Side-chain replacements in a minibinder against a flavin reductase-like protein

The starting design was a 70-residue minibinder with one helix and three strands, modelled against a flavin reductase like domain-containing protein from the Terrabacteria group. Every structure and binding outcome here is a prediction drawn from a computed interface, not a measurement.

Target sequence: MSSISSKDYQSSQLVHHEVFRNVISHFTSGVSIITVRENDIDYGLTASAVCSVSLEPPMLLVCANKNTGTRHAISKAGSFTVNILGENQGELALQFARSNTEKFNDVEKIYGELGNPVLNNSLAQLECRVVEEVMGGTHSVFLAQVQNAHASEGDPLVYFKGKFGQFKQS

Starting binder sequence: SRRERRNARFIRLVKRFLREVLASPEFQNTDPQLFSFSSEVDEDGDNDTFYFEFTFFDENGRPLVYSAKV

Folding the sequences together gives this model.
């Protein structure tokens, strides 16, 4: 039976699921901090679950734990910033991954056109307007349009198999 | 404009698609840290066709693929 191949990952030639999952985890990813200001309070969380949806219109997805102050703030504000971290910003990534309230201690920032923190010393920044929040059991997924995007010179902070690393261009 | 109408249609359709995927029991009962999204367009004047695909992994490491042609 001929199937629509773009829809069918269950063909008879599929690799074993556990092998595929282990192998695919060897892809590297960047590290981002999602920031938002709501009711004059700044919120942020470290994320690796940022996914491009479209270049035209420019859209992305962000996944956030449902029971965090940052998720609630994004939901209320309707906007947020994605701050892509540079190679020397591993400690900043750890700082925003913790659950304490001192996340912005000694953090350099400005406020963007949408009123949210922009970590201007990060490698790149995307200011986003929320189009849709889909709430799940443990997390929300935010579909957003990108309003502004800026990038600086430098190398990214790399996340691989649960560890931070550096991109080395040879 | 035609560009604005296309973008509005794309946004409306991807919202509906993601709403269905993310509300599914498979996604709701999983804590997916790894997922991907892709889209393609087959342009035909004002009658563009969009292809969406969302992939994530269940608790057993099996890939789950949701797709639509709209």
């Amino acid at each position: 039976m001929s199937s629509i191949s773009s829809k069918d990952y269950q063909s008879s030639q599929l690799v074993h699921h556990e092998v595929f999952r282990n192998v695919i985890s060897h892809f590297t990813s960047g590290v981002s901090i999602i920031t938002v200001r709501e009711n004059d309070i700044d919120y942020g969380l470290t994320a690796s679950a940022v996914c491009s949806v479209s270049l035209e219109p420019p859209m992305l997805l962000v996944c956030a734990n449902k029971n965090t102050g940052t998720r609630h703030a994004i939901s209320k504000a309707g906007s947020f910033t994605v701050n892509i971290l540079g190679e020397n910003q591993g400690e900043l990534a750890l700082q925003f991954a913790r659950s304490n309230t001192e996340k912005f201690n000694d953090v350099e920032k400005i406020y963007g056109e949408l009123g949210n923190p922009v970590l201007n010393n990060s490698l790149a920044q995307l200011e986003c307007r929320v189009v849709e929040e889909v709430m799940g059991g443990t997390h929300s997924v935010f579909l957003a349009q990108v309003q502004n995007a800026h990038a600086s010179e430098g190398d990214p902070l790399v996340y691989f198999k649960g560890k931070f690393g550096q991109f080395k261009q040879s | 404009s035609r560009r604005e109408r296309r973008n509005a249609r794309f946004i409306r359709l991807v919202k509906r698609f993601l709403r269905e995927v993310l509300a599914s029991p498979e996604f709701q009962n999983t804590d997916p840290q790894l997922f991907s999204f892709s889209s393609e367009v087959d342009e035909d004047g004002d009658n563009d066709t969009f292809y969406f695909e969302f992939t994530f992994f269940d608790e057993n490491g099996r890939p789950l693929v949701y797709s639509a042609k709209v």

The binder's helix lay across the target's strands and an adjoining loop. Binder Phe10 and Ile11 met target Pro57 and Met59, binder Leu18 and Leu22 covered the patch formed by target Val134, Val141 and Leu143, and binder Arg19 made a salt bridge with target Glu132. From the binder's first strand, Phe35 reached target Ala49, Cys51 and Cys63, while Phe37 rested on target Val53. This design served as the current lead until a variant outranked it.

Round 1 put phenylalanine in place of Pro32, a residue in the binder's first strand with no steady hold on the target. The replacement was predicted to be beneficial and was carried forward. Phe32 settled against target Cys63 and His139. Elsewhere, binder Phe27 gained contact with target Gly136 and binder Phe37 with target Leu61, although binder Gln28 lost its hydrogen bond to the backbone of target Gly137. The ring probably helped by covering surface that proline could not reach.

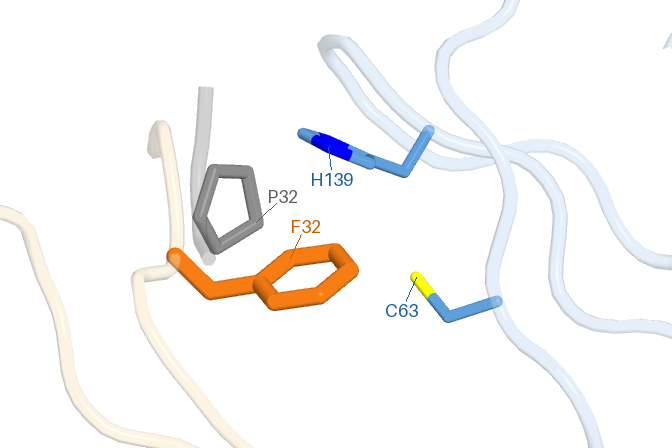
Phenylalanine (orange) in place of binder Pro32 (gray), with target Cys63 and His139 in blue. Here and below, any dashes link polar atoms that lie close in one sampled model; some don't hold up in repeat predictions, and the text doesn't count them.

Round 2 combined methionine in place of Phe27, a binder loop residue lying against target Gly136, with isoleucine in place of Phe57, a second-strand residue touching target Phe20. The pair was predicted to be beneficial, and both entered the current lead. Met27 formed a hydrogen bond with target Gly137, backbone to backbone, whereas Ile57 only grazed target Phe20. Binder Val14, Phe32 and Leu34 picked up target Leu143, Gly136 and Cys51, respectively, and binder Phe35 left target Ala49, Cys51 and Leu61. A flexible methionine may have let the loop settle differently, but neither replacement was tested alone.

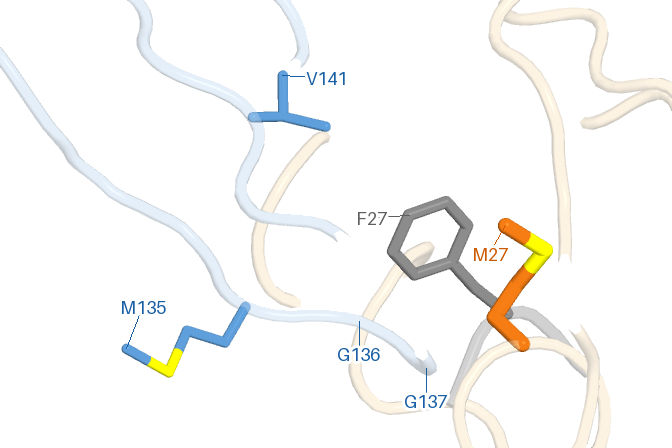
Methionine in place of binder Phe27, with target Met135, Gly136, Gly137 and Val141.

In round 3, tyrosine went in place of Phe17, a binder helix residue then lacking any stable target contact. This was predicted to be deleterious, so phenylalanine stayed. Tyr17 made no stable contact either, and the interface offered no explanation for the cost of the added hydroxyl.

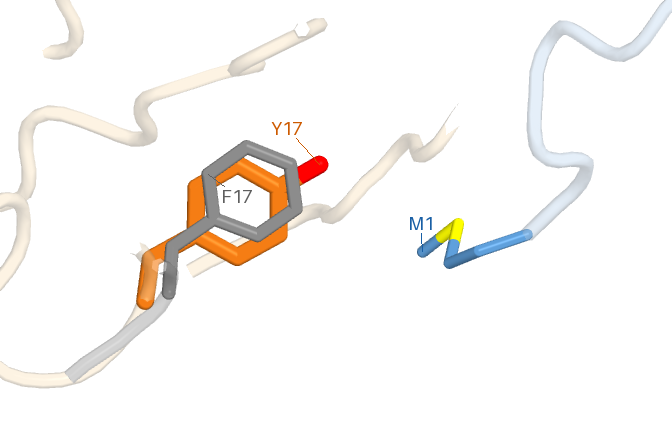
Tyrosine in place of binder Phe17, with target Met1.

Round 4 tried histidine in place of Lys15 and arginine in place of Leu34. On the binder's helix, Lys15 lay along target Val131 and Glu132 and formed a salt bridge with the latter. On its first strand, Leu34 touched target Ala49, Cys51 and Cys63. Predicted to be strongly deleterious, the combination was dropped. The variant could not be placed on the target with confidence. Weakening a charge pair and pushing a charge into a nonpolar patch are both plausible causes, though their shares cannot be separated.

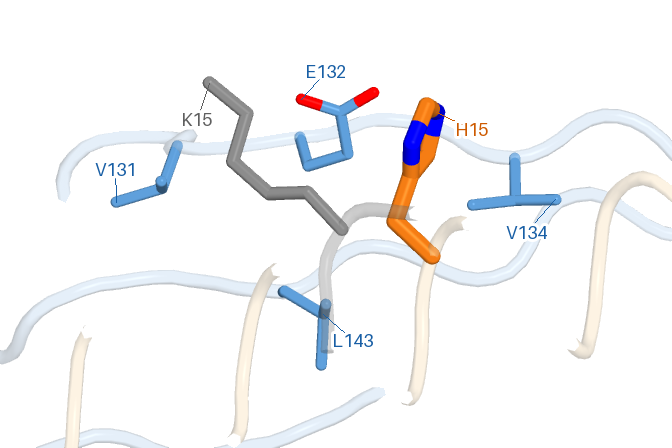
Histidine in place of binder Lys15, with target Val131, Glu132, Val134 and Leu143.

Round 5 introduced glutamine in place of Met27, whose backbone bonded to target Gly137, and arginine in place of Phe35, which now leaned on target Ile24. Together they were predicted to be strongly deleterious, and the current lead stood. No reliable bound arrangement emerged. Arginine would seem a poor partner for the hydrocarbon side chain of isoleucine, but the more polar loop residue may also have contributed.

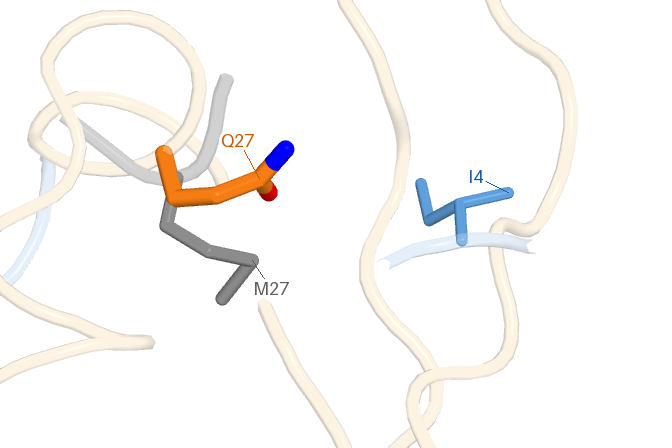
Glutamine in place of binder Met27, with the variant laid onto the earlier design's pose and target Ile4 drawn.

For round 6, phenylalanine stood in place of Tyr66, which touched target Ile4 from the binder's third strand. The replacement was predicted to be neutral and was not kept. Phe66 had no lasting target contact, while binder Phe32 gained one with target Val141. The tyrosine hydroxyl apparently mattered little overall.

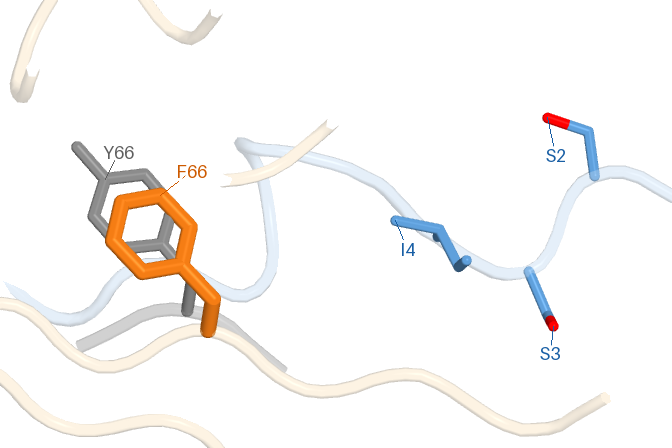
Phenylalanine in place of binder Tyr66, with target Ser2, Ser3 and Ile4.

Round 7 put histidine in place of Phe32, then resting against target Gly136 and His139. The predicted effect was deleterious, and Phe32 remained. His32 only brushed target His139, and contacts disappeared between binder Val14 and target Leu143 and between binder Asp31 and target Thr138. Taken with the earlier proline, this suggests that the site favored a large nonpolar ring over a smaller or more polar one.

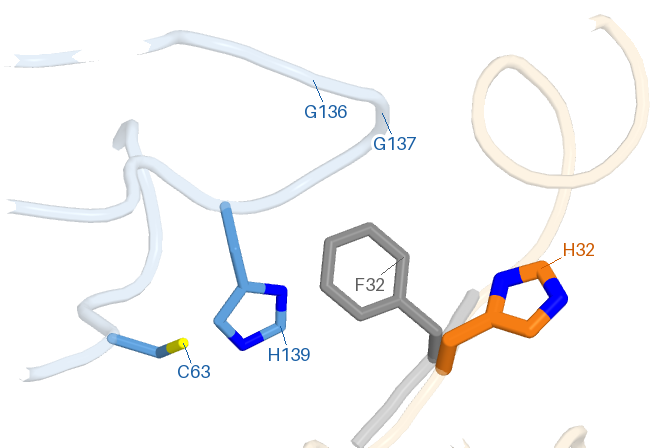
Histidine in place of binder Phe32, with target Cys63, Gly136, Gly137 and His139.

Round 8 tested asparagine in place of Ile11, the binder helix residue seated on target Pro57 and Met59. It was predicted to be strongly deleterious and was set aside. The model gave no trustworthy placement for this variant. Asparagine is close to isoleucine in size, so its polar amide, ill matched to those nonpolar partners, was the likelier problem.

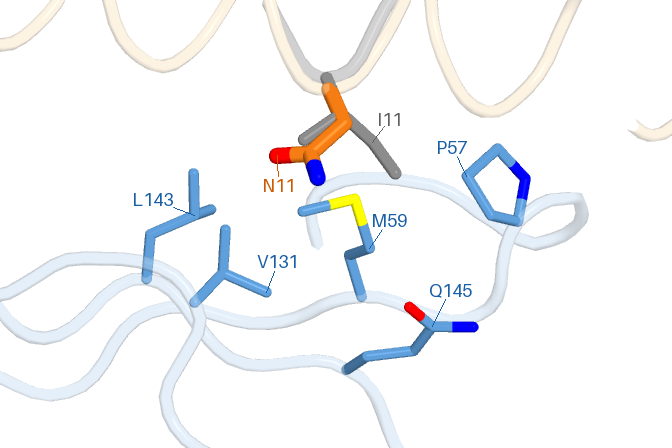
Asparagine in place of binder Ile11, with target Pro57, Met59, Val131, Leu143 and Gln145.

Round 9 put serine in place of Ile11, opposite the same target Pro57 and Met59. This too was predicted to be strongly deleterious, leaving isoleucine in the current lead. Ser11 still reached target Met59 but not Pro57, and binder Lys15 came away from target Val131. Both polar replacements pointed to a need for hydrophobic bulk at this turn of the helix.

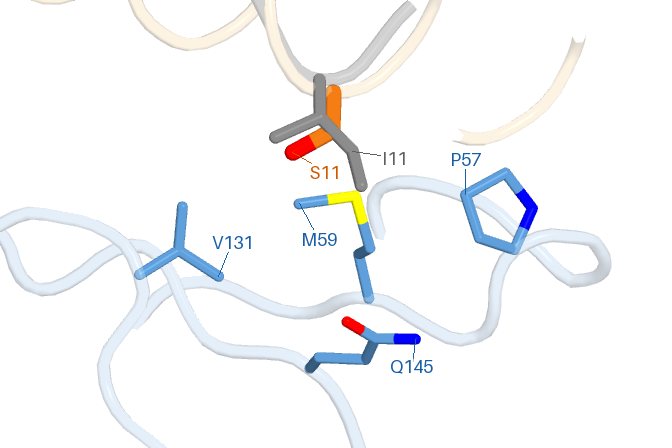
Serine in place of binder Ile11, with target Pro57, Met59, Val131 and Gln145.

In round 10, isoleucine went in place of Phe54, which met target Leu61 from the binder's second strand. The replacement was predicted to be strongly beneficial, and the variant became the current lead. Ile54 itself scarcely reached target Leu61, but binder Leu22 gained contact with target Met135 and binder Gln28 with target Gly136. The benefit may therefore have been indirect, with a smaller hydrophobic side chain letting the helix and loop sit closer to the target.

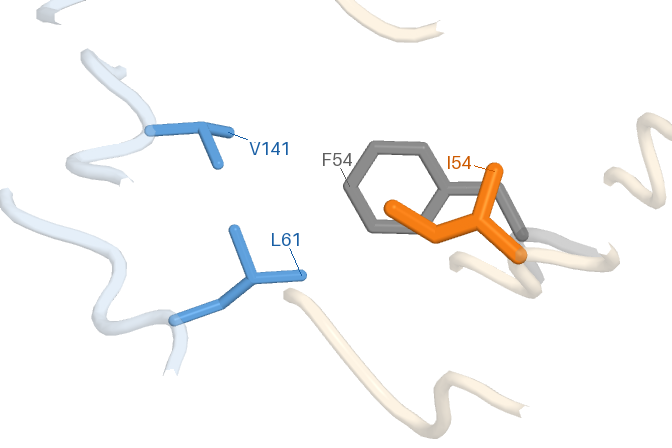
Isoleucine in place of binder Phe54, with target Leu61 and Val141.

Round 11 paired histidine in place of Asn60, a binder loop residue in faint contact with target His17 and Arg21, with leucine in place of Val65, a third-strand residue against target Lys7. The outcome was predicted to be neutral, and neither was adopted. His60 made a backbone hydrogen bond to target Arg21, Leu65 kept the contact with target Lys7 and added a hydrogen bond between their backbones, and binder Arg62 reached target His17. New hydrogen bonds often merely replace bonds to water, which may be why these brought no clear gain.

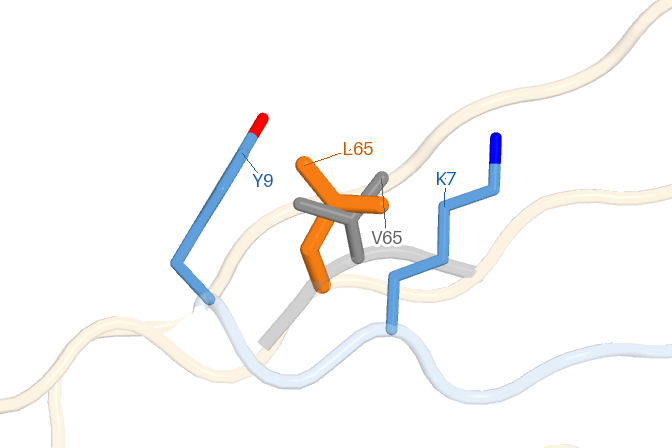
Leucine in place of binder Val65, with target Lys7 and Tyr9.

Round 12 changed the binder's helix with phenylalanine in place of Asn7 and glutamine in place of Glu20. Asn7 had hydrogen-bonded to target Glu56 and touched target Pro57, while Glu20 lay against target Ile4. The pair was predicted to be strongly deleterious and was discarded. The binder shifted on the target: Phe7 occupied target Pro57 and Met59, binder Phe10 lost both, and binder Ile11 lost target Pro57. Gln20 had no steady partner, though binder Arg19 gained target Val134. The new ring may have displaced its neighbors while sacrificing a hydrogen bond, but a role for Gln20 cannot be excluded.

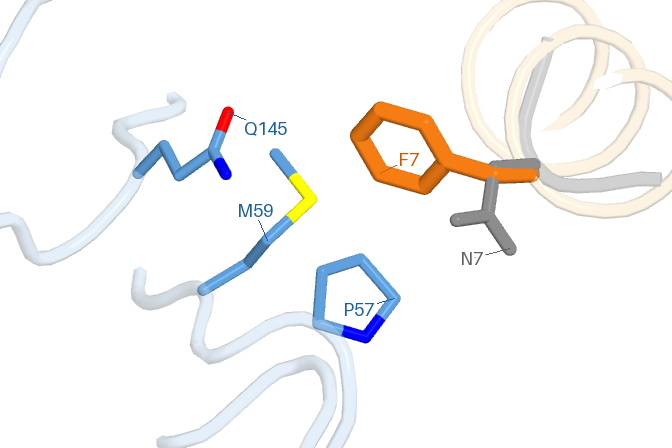
Phenylalanine in place of binder Asn7, with the old binder laid onto the new pose and target Pro57, Met59 and Gln145 drawn.

Round 13 put tryptophan in place of Ser39, a residue of the binder's first strand that hydrogen-bonded to the backbone of target Val53. The change was predicted to be strongly deleterious, so serine was retained. Trp39 also bonded to that backbone and added contact with target Ser54. Those contacts do not account for the loss, although so large a ring may have been hard to accommodate.

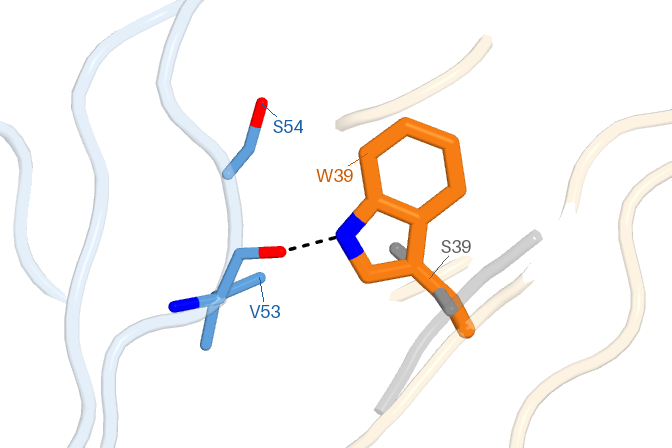
Tryptophan in place of binder Ser39, with target Val53 and Ser54.

Round 14 tried proline in place of Phe17, which in the current lead touched target Ile4. Predicted to be strongly deleterious, it went no further. Pro17 had no persistent target contact. Binder Leu22, Gln28 and Phe32 lost target Met135, Gly136 and Cys63, respectively, while binder Ile11 gained target Gln145 and binder Ile57 gained target Phe20. Proline cannot donate the backbone hydrogen bond that a helix relies on, so distortion probably compounded the loss of the ring.

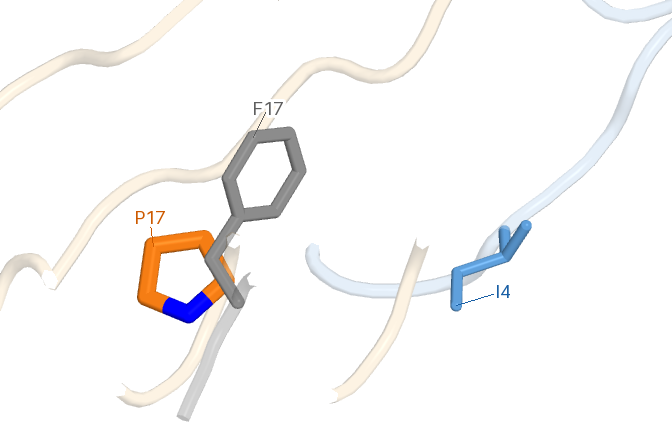
Proline in place of binder Phe17, with target Ile4.

In round 15, glutamine went in place of Glu53, a residue in the binder's second strand without a regular target partner. This was predicted to be neutral, and the current lead was unchanged. Gln53 likewise stayed off the target, although binder Ile57 gained contact with target Phe20. The charge here seemed to matter little to predicted binding.

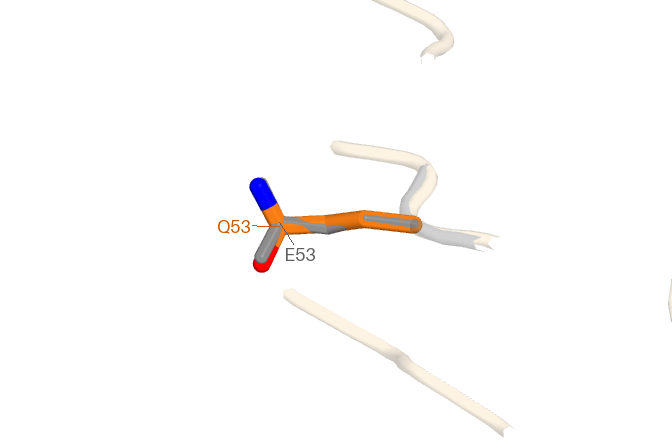
Glutamine in place of binder Glu53, with no target residue close enough to be drawn.

Round 16 combined tryptophan in place of Phe17, next to target Ile4, with isoleucine in place of Leu34, which by then nestled among target Ala49, Cys51, Leu61, Val62 and Cys63. The two were predicted to be strongly deleterious and were not retained. Trp17 hardly met target Ile4. Ile34 kept target Leu61 and Cys63 and added Val141, but gave up the rest of its patch. Binder Val14, Val21 and Leu22 lost target Leu143, Ile4 and Met135, respectively, despite new packing of binder Asn7 on target Glu56 and binder Ile57 on target Phe20. Either the larger ring or isoleucine's branching near the backbone could have spoiled the fit.

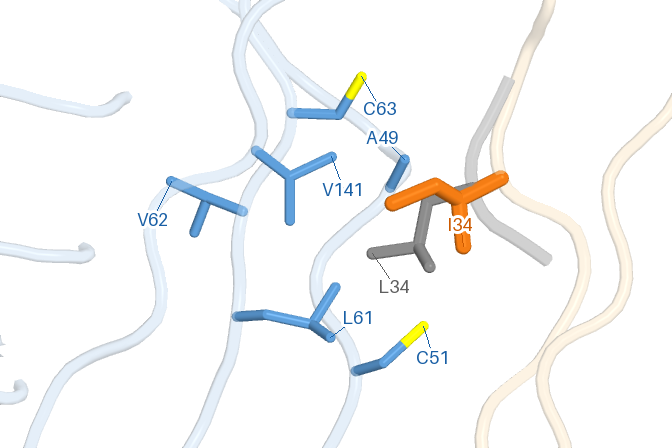
Isoleucine in place of binder Leu34, with target Ala49, Cys51, Leu61, Val62, Cys63 and Val141.

Round 17 put aspartate in place of Phe37, which covered target Val53 and Leu61 from the binder's first strand. The replacement was predicted to be strongly deleterious, and phenylalanine stayed. Asp37 reached only target Leu61, and binder Val21 lost target Ile4. A short, charged side chain probably paid for shedding water beside these nonpolar residues while covering less of them.

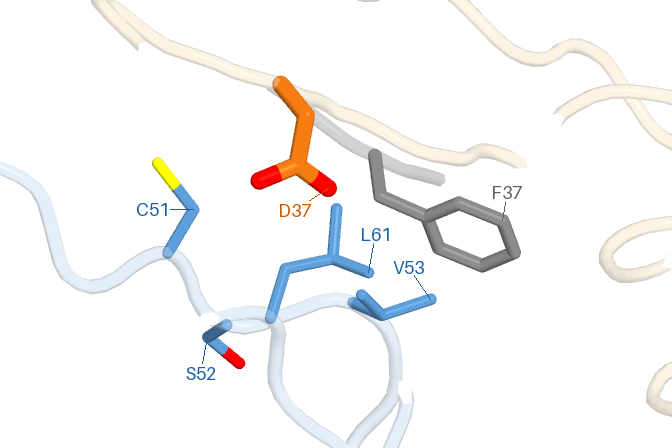
Aspartate in place of binder Phe37, with target Cys51, Ser52, Val53 and Leu61.

The best design overall was the variant from round 10, carrying methionine in place of Phe27, phenylalanine in place of Pro32, and isoleucine in place of both Phe54 and Phe57. Relative to the start, this set was predicted to be strongly beneficial, and its interface was modelled with confidence.

Final binder sequence: SRRERRNARFIRLVKRFLREVLASPEMQNTDFQLFSFSSEVDEDGDNDTFYFEITFIDENGRPLVYSAKV

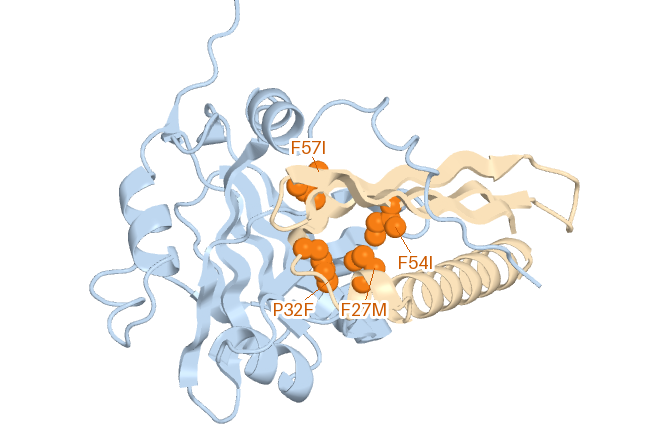
The whole final complex, with the target in pale blue, the binder in pale orange and the side chains that differ from the start as orange spheres.

The predictions favor a binder that covers this target's nonpolar patches with well-fitted hydrophobic side chains. On the helix, that means Phe10 and Ile11 against target Pro57 and Met59, with Val14, Leu18 and Leu22 along the patch of target Val134, Val141 and Leu143. On the first strand, it means a nonpolar ring at position 32 beside target Cys63 and His139, leucine at 34 near target Cys51, and phenylalanine at 37 over target Val53 and Leu61. Isoleucine is favored over phenylalanine at binder position 54, while Met27 and Ile57 are supported only as a pair. Polar links complete the modelled interface, joining binder Asn7 to target Glu56, binder Arg19 to target Glu132, and binder Ser39 to the backbone of target Val53.

In the binder, the predictions disfavor polar residues at position 11, histidine at 32, aspartate at 37, tryptophan at 39, and tyrosine or proline at 17. Arginine at 34 or 35, phenylalanine at 7, tryptophan at 17 and isoleucine at 34 also warrant caution, though each was tried only alongside another replacement.